# Nanobody substitutions against a plant basic secretory protein from Agaricomycetes

The binder covers a surface of helices and adjoining loops, where polar side chains and exposed backbone lie beside hydrophobic residues. The target is a plant basic secretory protein from Agaricomycetes, possibly a single domain of it, and the binder is a 116-residue nanobody.

Target sequence: MNVQNVLLVLRPMPGVAYTTGSRTHKEIHFSVNHIQKSAARAKAEILGVLTHEMVHCFQYNAKGTCPGGLIEGIADWVRLNSGLAPPLWKRGKGNKWDGGYDTTAFFLAWIEEQCGKGTIYQLNAAMNDRPYLESLFQDLTGSSVHELWRLYKLDAASETS

Starting binder: EVQLQASGGGLVQAGGSLRLSCAASRSLEDFKILGWYRQAPGKQRELVASINRLDVTNYPDSVKGRFAISRDNAENTVYLQMNSLKPEDTAVYYCNTKDNRLRQFWGQGTQVTVSS

Backbone model:
Amino acid sequence: MNVQNVLLVLRPMPGVAYTTGSRTHKEIHFSVNHIQKSAARAKAEILGVLTHEMVHCFQYNAKGTCPGGLIEGIADWVRLNSGLAPPLWKRGKGNKWDGGYDTTAFFLAWIEEQCGKGTIYQLNAAMNDRPYLESLFQDLTGSSVHELWRLYKLDAASETS
Amino acid sequence: EVQLQASGGGLVQAGGSLRLSCAASRSLEDFKILGWYRQAPGKQRELVASINRLDVTNYPDSVKGRFAISRDNAENTVYLQMNSLKPEDTAVYYCNTKDNRLRQFWGQGTQVTVSS
Repeated sequence: MNVQNVLLVLRPMPGVAYTTGSRTHKEIHFSVNHIQKSAARAKAEILGVLTHEMVHCFQYNAKGTCPGGLIEGIADWVRLNSGLAPPLWKRGKGNKWDGGYDTTAFFLAWIEEQCGKGTIYQLNAAMNDRPYLESLFQDLTGSSVHELWRLYKLDAASETS
Repeated sequence: EVQLQASGGGLVQAGGSLRLSCAASRSLEDFKILGWYRQAPGKQRELVASINRLDVTNYPDSVKGRFAISRDNAENTVYLQMNSLKPEDTAVYYCNTKDNRLRQFWGQGTQVTVSS
């Protein structure tokens, strides 16, 4: 990865934030409107959103073939793992392993806990300049992503929380 | 350093059974994936069984239904039960472990020979 500069642009805009730019010069555009709406949680929300967008600056995308839900899920997994999740994020929700954002992030966190620390880092590293293959989950964990999702959903359902 | 000691190989008639053992010098819980591989003369080493921390097992079609991997964490030992053996199962069998950093550790091989 050859990121040389990351520019943070705070401006009025719809939504929350996005990441753009070239391989070497990245920009994170962050809504000041969202910051205002976050009020009492502003510091935690700013740090959480920036954590998510910084992941997009450096993460690999398997030459554009990585599922979008996995892209967003990895970014939110880093946010979750940093203790920066919003209060309403909830484990076990969603119908697809690659549904993205917090749905996928909690699944990836469960994989780290059950299959070994470092697994998500290894997953990202395997997508450097190589197309996405579903077999990556089998190679890294000994289980297909579909079997992992099935087991995760069973585990999440048994907790009654 | 991890030491893996494979044993239990030998000569067996087609249709017979054999149980391989692999004793590890460390807790099996230190590894994310445990496996058995085999290599026949002139062929590439191939996976024949794996088991992960969730006890999910994986087998290639050539051995599925005939081979079973298991582990005993209390004895730090991985097993391969091989049933309905065929001459094409003749190979040197190796146990393998992968840790959380995907470093692989290999045992010494144990020869399995299946006579027709």

All structures and binding effects here are computed, and none is measured. Numbering is sequential along each chain, with no antibody scheme. Each step modifies the working design, the best one so far, and is compared with it.

## K32Y

The binder's K32, in CDR1, rests against target C115 and hydrogen-bonds to T119, Q122 and the L140 backbone. With K32Y, the binder is predicted to bind far less strongly. No reliable bound structure emerges, probably because a rigid ring cannot replace a flexible, charged hydrogen-bond donor.

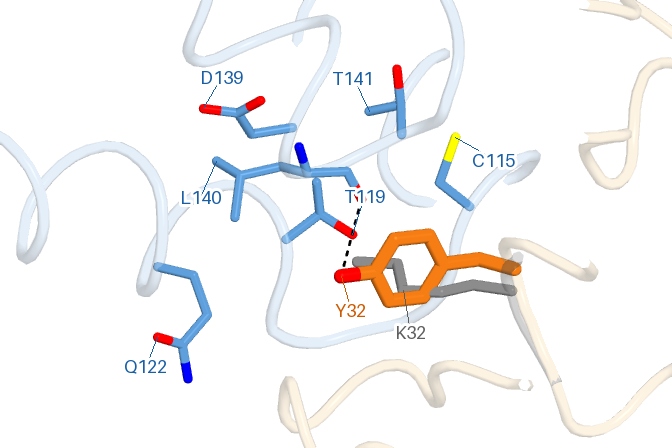
K32Y near target C115, T119, Q122 and L140, with the old side chain gray, the new one orange and target residues blue. Each close-up shows one of several predicted models, with close polar atoms joined by dashes; a bond that most other predictions lack is treated as absent in the text.

## L102G

In CDR3, binder L102 lies against target Q122. L102G is a large predicted setback. Glycine only grazes Q122, while binder K32 loses its bond to T119 and binder L54 leaves W110. The leucine may steady the wider interface.

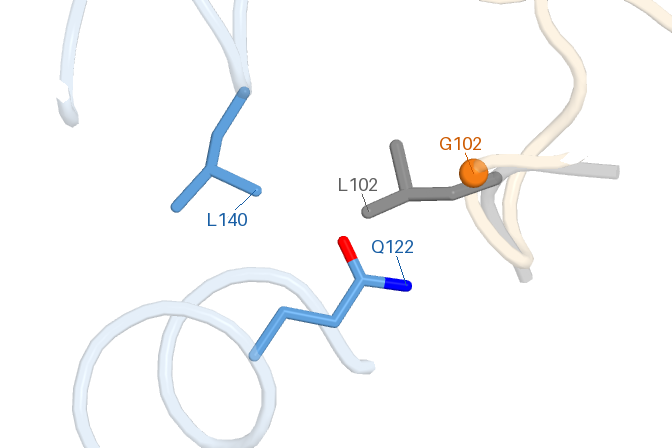
L102G beside target Q122 and L140.

## V56I+L102G

Binder V56, in CDR2, touches target S143 and E147, and L102 touches Q122. Versus the working design, V56I+L102G binds far worse in the model. I56 trades E147 for L151, and the losses seen with L102G alone recur. The glycine could explain the result, leaving isoleucine's own effect unclear.

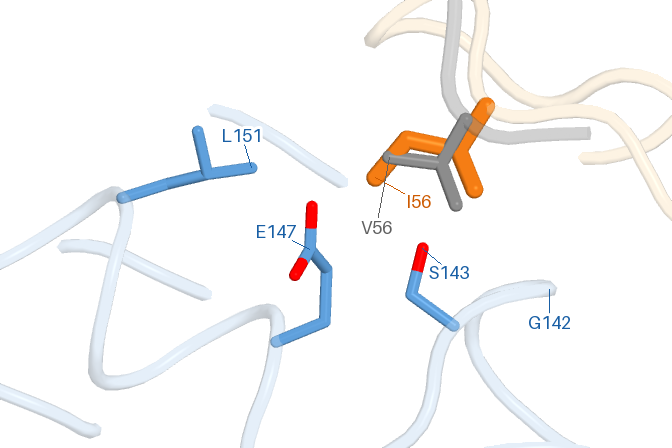
V56I among target S143, E147 and L151.

## K32M

This substitution replaces the binder lysine that bonds to target T119, Q122 and L140. With K32M, predicted binding is far weaker, and the binder cannot be placed reliably. Methionine is similarly long and flexible, so the missing charged donor is the likely cause.

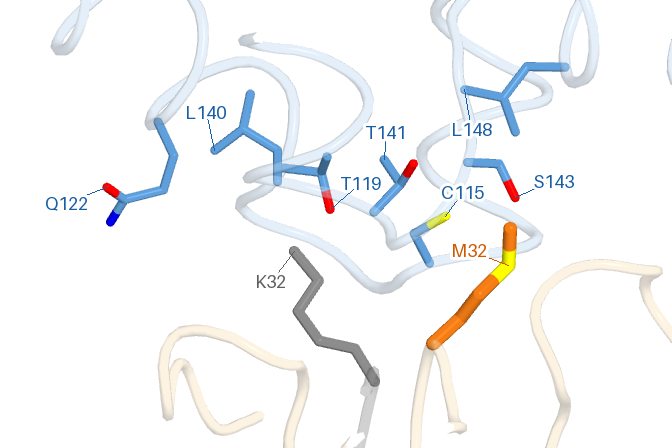
K32M near target C115, T119, Q122 and L140.

## R101S

Binder R101, in CDR3, only brushes target Q122. R101S is a predicted improvement and enters the working design. Serine is just as peripheral, so the contacts do not explain the gain.

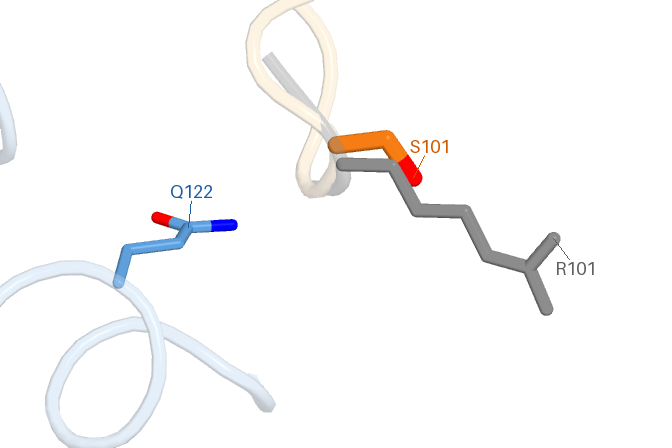
R101S beside target Q122.

## L102T

Binder L102 still leans on target Q122. Compared with the working design, L102T is predicted to bind worse. Threonine keeps that contact, but binder K32 loses its bond to T119. A smaller, more polar residue may support the site less well.

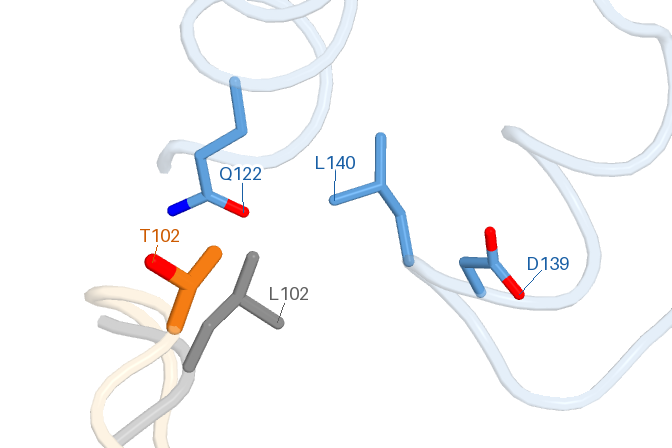
L102T near target Q122, D139 and L140.

## K32R+D55S

Binder K32 bonds to target T119, Q122 and the L140 backbone, while D55 in CDR2 has no lasting target contact. With K32R+D55S, the binder is expected to bind more strongly, and both substitutions are carried forward.

R32 keeps lysine's bonds, adds bonds to the backbones of target C115 and K117, and lies against T119. S55 stays clear of the target. Arginine's broad guanidinium group can donate to several oxygens at once, a plausible source of the gain, though neither substitution is tested alone.

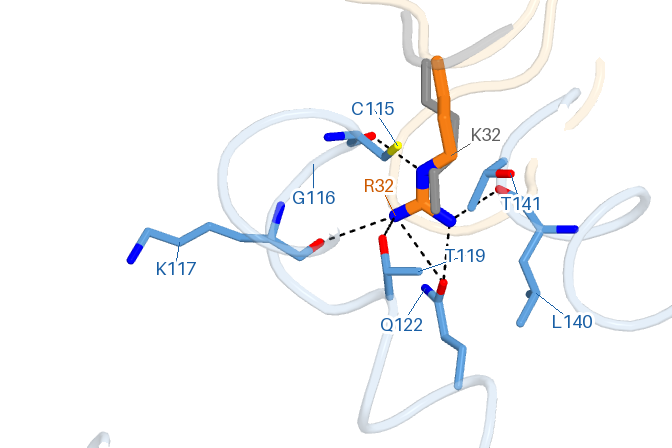
K32R among target C115, K117, T119, Q122 and L140.

## N100D

Binder N100, in CDR3, sits against target G116 and bonds to Q122 through its own backbone. N100D improves predicted binding and joins the working design. D100 keeps both contacts, binder L54 gains contact with C115, and binder R32 loses its bond to the C115 backbone. A short acid may suit the vicinity of target K117, but no salt bridge is seen and the cause is uncertain.

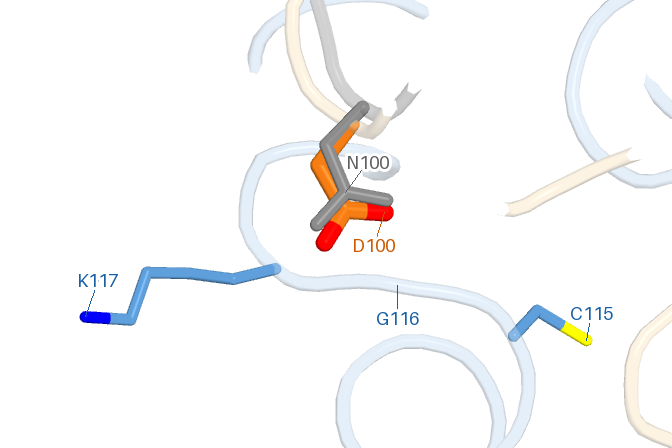
N100D near target C115, G116 and K117.

## L102F

Binder L102 now touches target Q122 and L140. Versus the working design, L102F binds far worse in the model. The ring keeps both contacts and reaches T119. Binder R32 shifts toward C115 and G116, losing its packing against T119 and its bonds to Q122 and L140. The extra bulk seems to displace the arginine.

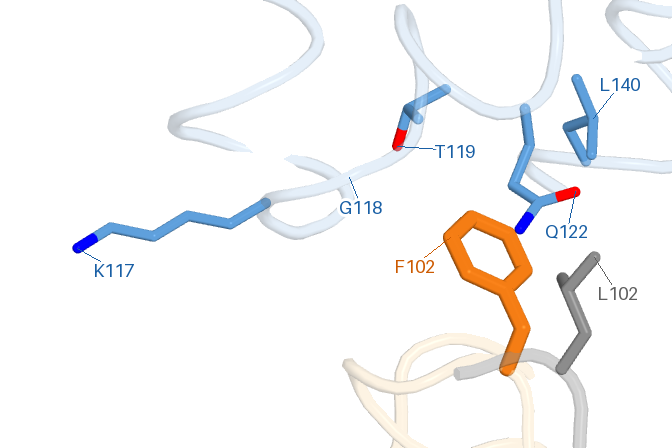
L102F near target T119, Q122 and L140.

## N58Q

Binder N58, in CDR2, makes only glancing contact with target Q138. With N58Q, the binder is predicted to bind about as strongly, and the working design keeps asparagine. The longer glutamine lies against Q138 and hydrogen-bonds to it. Such a bond at the rim may merely replace one with water.

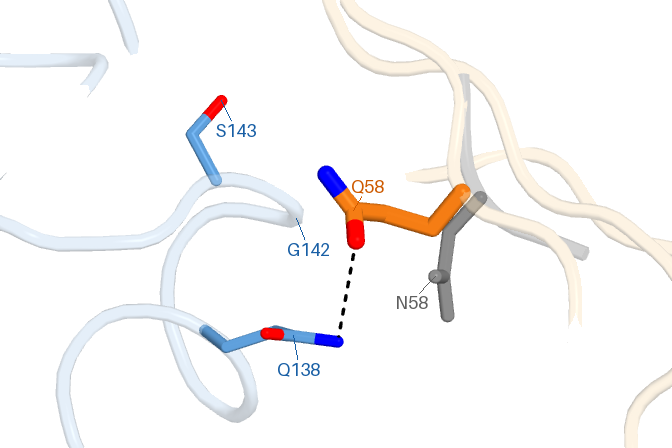
N58Q near target Q138, G142 and S143.

## L54I+D100R

Binder L54, in CDR2, nestles against target W110, Q114, C115 and L151, while D100 meets G116 and Q122. L54I+D100R is a large predicted setback. I54 retains only Q114. R100 keeps the backbone bond to Q122 but leaves G116, and binder R53 loses its bond to the C115 backbone. Poorer hydrophobic packing, the charge reversal or both could be responsible.

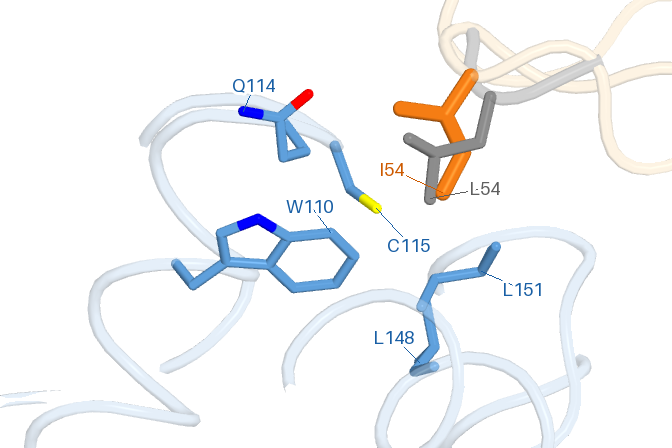
L54I near target W110, Q114, C115 and L151.

## N52Q+R53D

In CDR2, binder N52 touches target G142 and bonds to S143 and the T141 backbone, while R53 bonds to the C115 backbone. Against the working design, N52Q+R53D is predicted to bind far worse. The model finds no trustworthy complex. Glutamine may be too long for asparagine's bonds, and aspartate's side chain cannot donate to a backbone carbonyl, but the two effects are not separated.

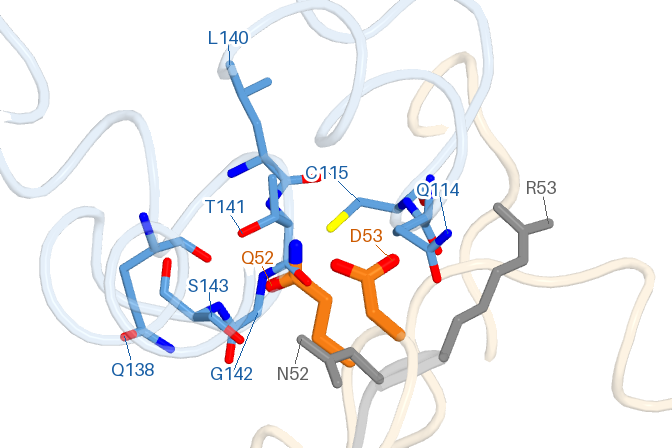
N52Q+R53D laid onto the earlier design's pose, near target C115, T141, G142 and S143.

## S101L+L102I

Binder S101 skims target Q122, and L102 touches Q122 and L140. With S101L+L102I, expected binding is about the same, and the working design is unchanged. L101 remains peripheral and I102 keeps leucine's contacts. This suggests that 102 accepts a hydrophobic residue of similar size, although the two effects could offset each other.

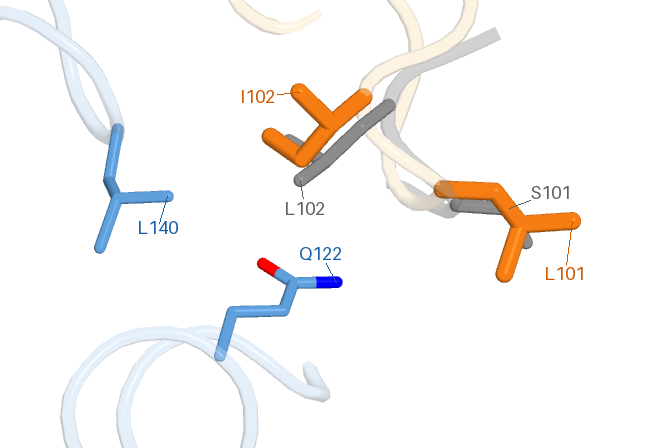
S101L+L102I beside target Q122 and L140.

## I33Y+L54V

Binder I33, in CDR1, covers target T141 and G142, and L54 meets W110, Q114, C115 and L151. I33Y+L54V is a large setback for predicted binding. Y33 loses T141 and V54 loses W110. Tyrosine may be too bulky and valine too short, and either could account for the drop.

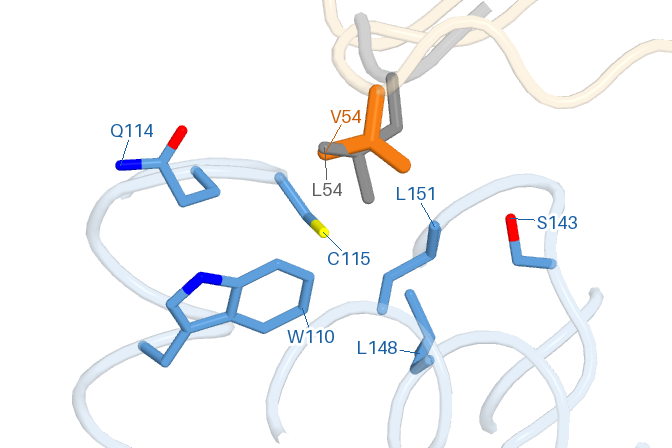
L54V near target W110, Q114, C115 and L151.

## D100E

Binder D100 rests on target G116, with a backbone bond to Q122. Versus the working design, D100E binds worse in the model. Glutamate keeps both contacts, but binder R32 switches a backbone bond from K117 to C115, and binder L54 leaves C115. Since the charge is unchanged, the added length probably disturbs the fit.

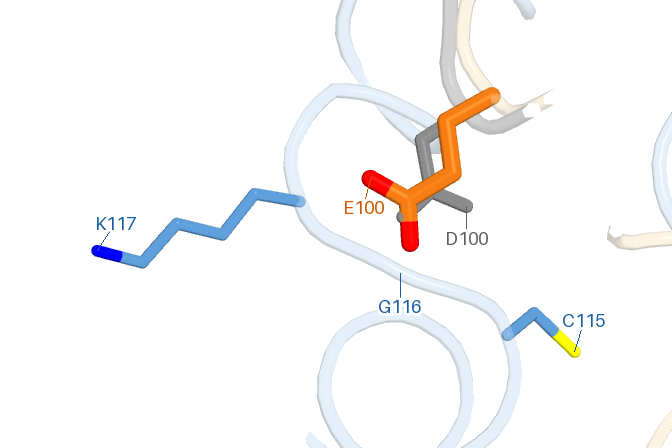
D100E near target C115, G116 and K117.

## R32L+R53Q

Binder R32 bonds to target T119, Q122 and the K117 and L140 backbones, and R53 bonds to the C115 backbone. With R32L+R53Q, the binder is predicted to bind far less strongly. No dependable binding mode appears. Leucine's lack of a side-chain donor fits the earlier losses at 32, though R53Q may also contribute.

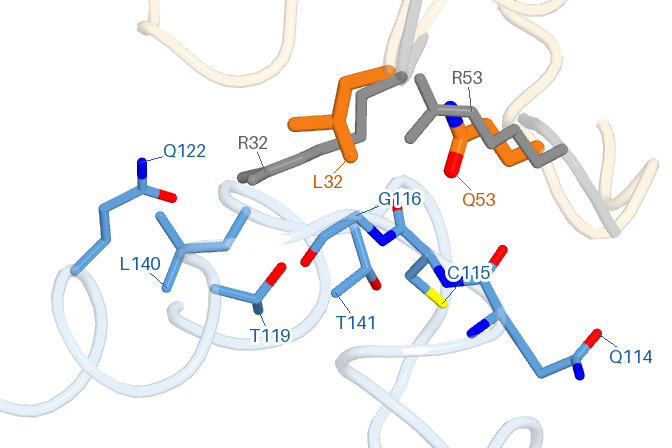
R32L+R53Q laid onto the earlier design's pose, near target C115, T119, Q122 and L140.

## R32N

This substitution shortens the binder arginine that spans target K117, T119, Q122 and L140. R32N is a large predicted setback, and the binder's position becomes uncertain. Asparagine can donate hydrogen bonds, but it probably lacks the reach and charge needed here.

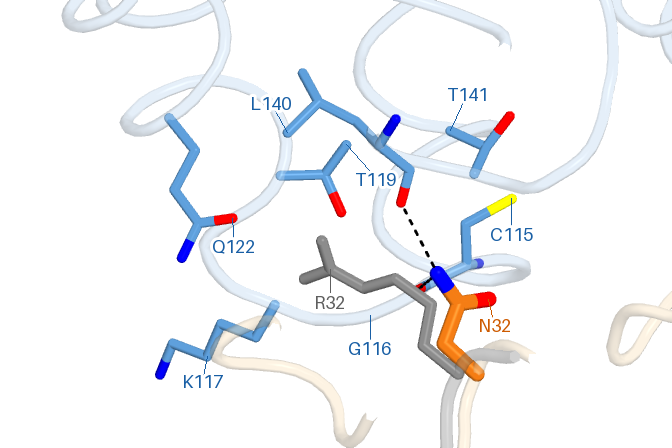
R32N among target K117, T119, Q122 and L140.

## K98N+L102D

In CDR3, binder K98 grazes target D139, and L102 lies against Q122 and L140. Relative to the working design, K98N+L102D is predicted to bind far worse. The complex cannot be modelled with confidence. An acid next to target L140 is likely unfavorable, and losing the lysine near D139 may add to the cost.

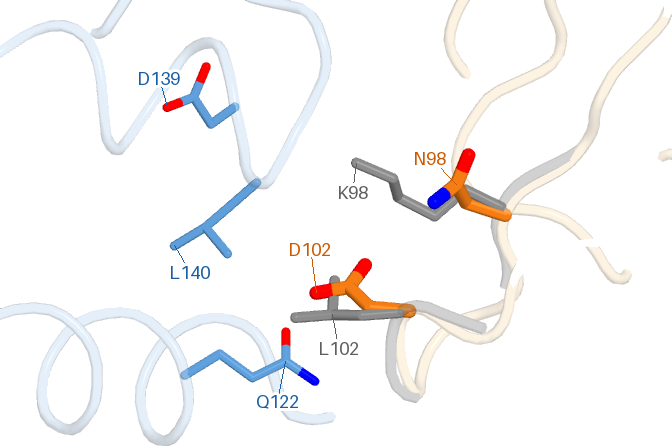
K98N+L102D laid onto the earlier design's pose, near target Q122, D139 and L140.

## The final design

The best design overall carries K32R+D55S+N100D+R101S. Its interface is modelled with confidence, and it is predicted to bind far better than the starting binder.

Final binder: EVQLQASGGGLVQAGGSLRLSCAASRSLEDFRILGWYRQAPGKQRELVASINRLSVTNYPDSVKGRFAISRDNAENTVYLQMNSLKPEDTAVYYCNTKDDSLRQFWGQGTQVTVSS

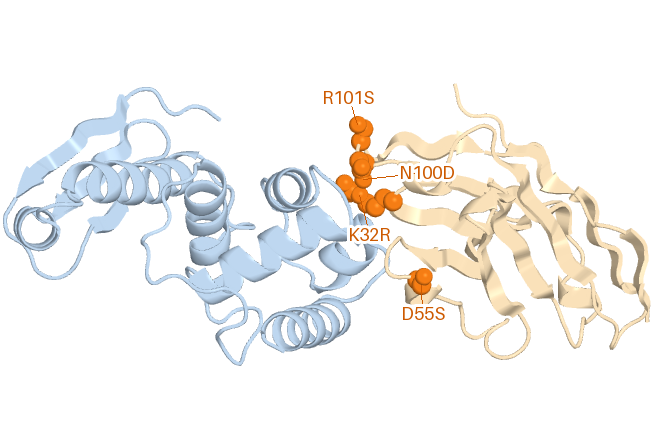
The final complex, with the target pale blue, the binder pale orange and side chains that differ from the start as orange spheres.

## What this target wants

The predictions favor a long, positively charged donor at binder position 32, reaching target T119, Q122 and nearby backbone. Lysine serves, and the best design has arginine. Every variant with an uncharged residue there loses a reliable bound structure.

At binder 102 they favor a medium aliphatic side chain against target Q122 and L140, meaning leucine or perhaps isoleucine. Smaller, polar and aromatic replacements are best avoided. At 100, against target G116, aspartate is preferred to both asparagine and glutamate. At 101, serine is preferred to arginine despite making little contact.

The predictions also support keeping binder L54 against target W110, C115 and L151, I33 and N52 along T141 to S143, and R53 at the C115 backbone, though these positions are only tested in pairs. Extra contacts alone are a poor guide: a new bond at the rim brings no predicted gain, and added bulk that disturbs R32 comes with a large predicted loss.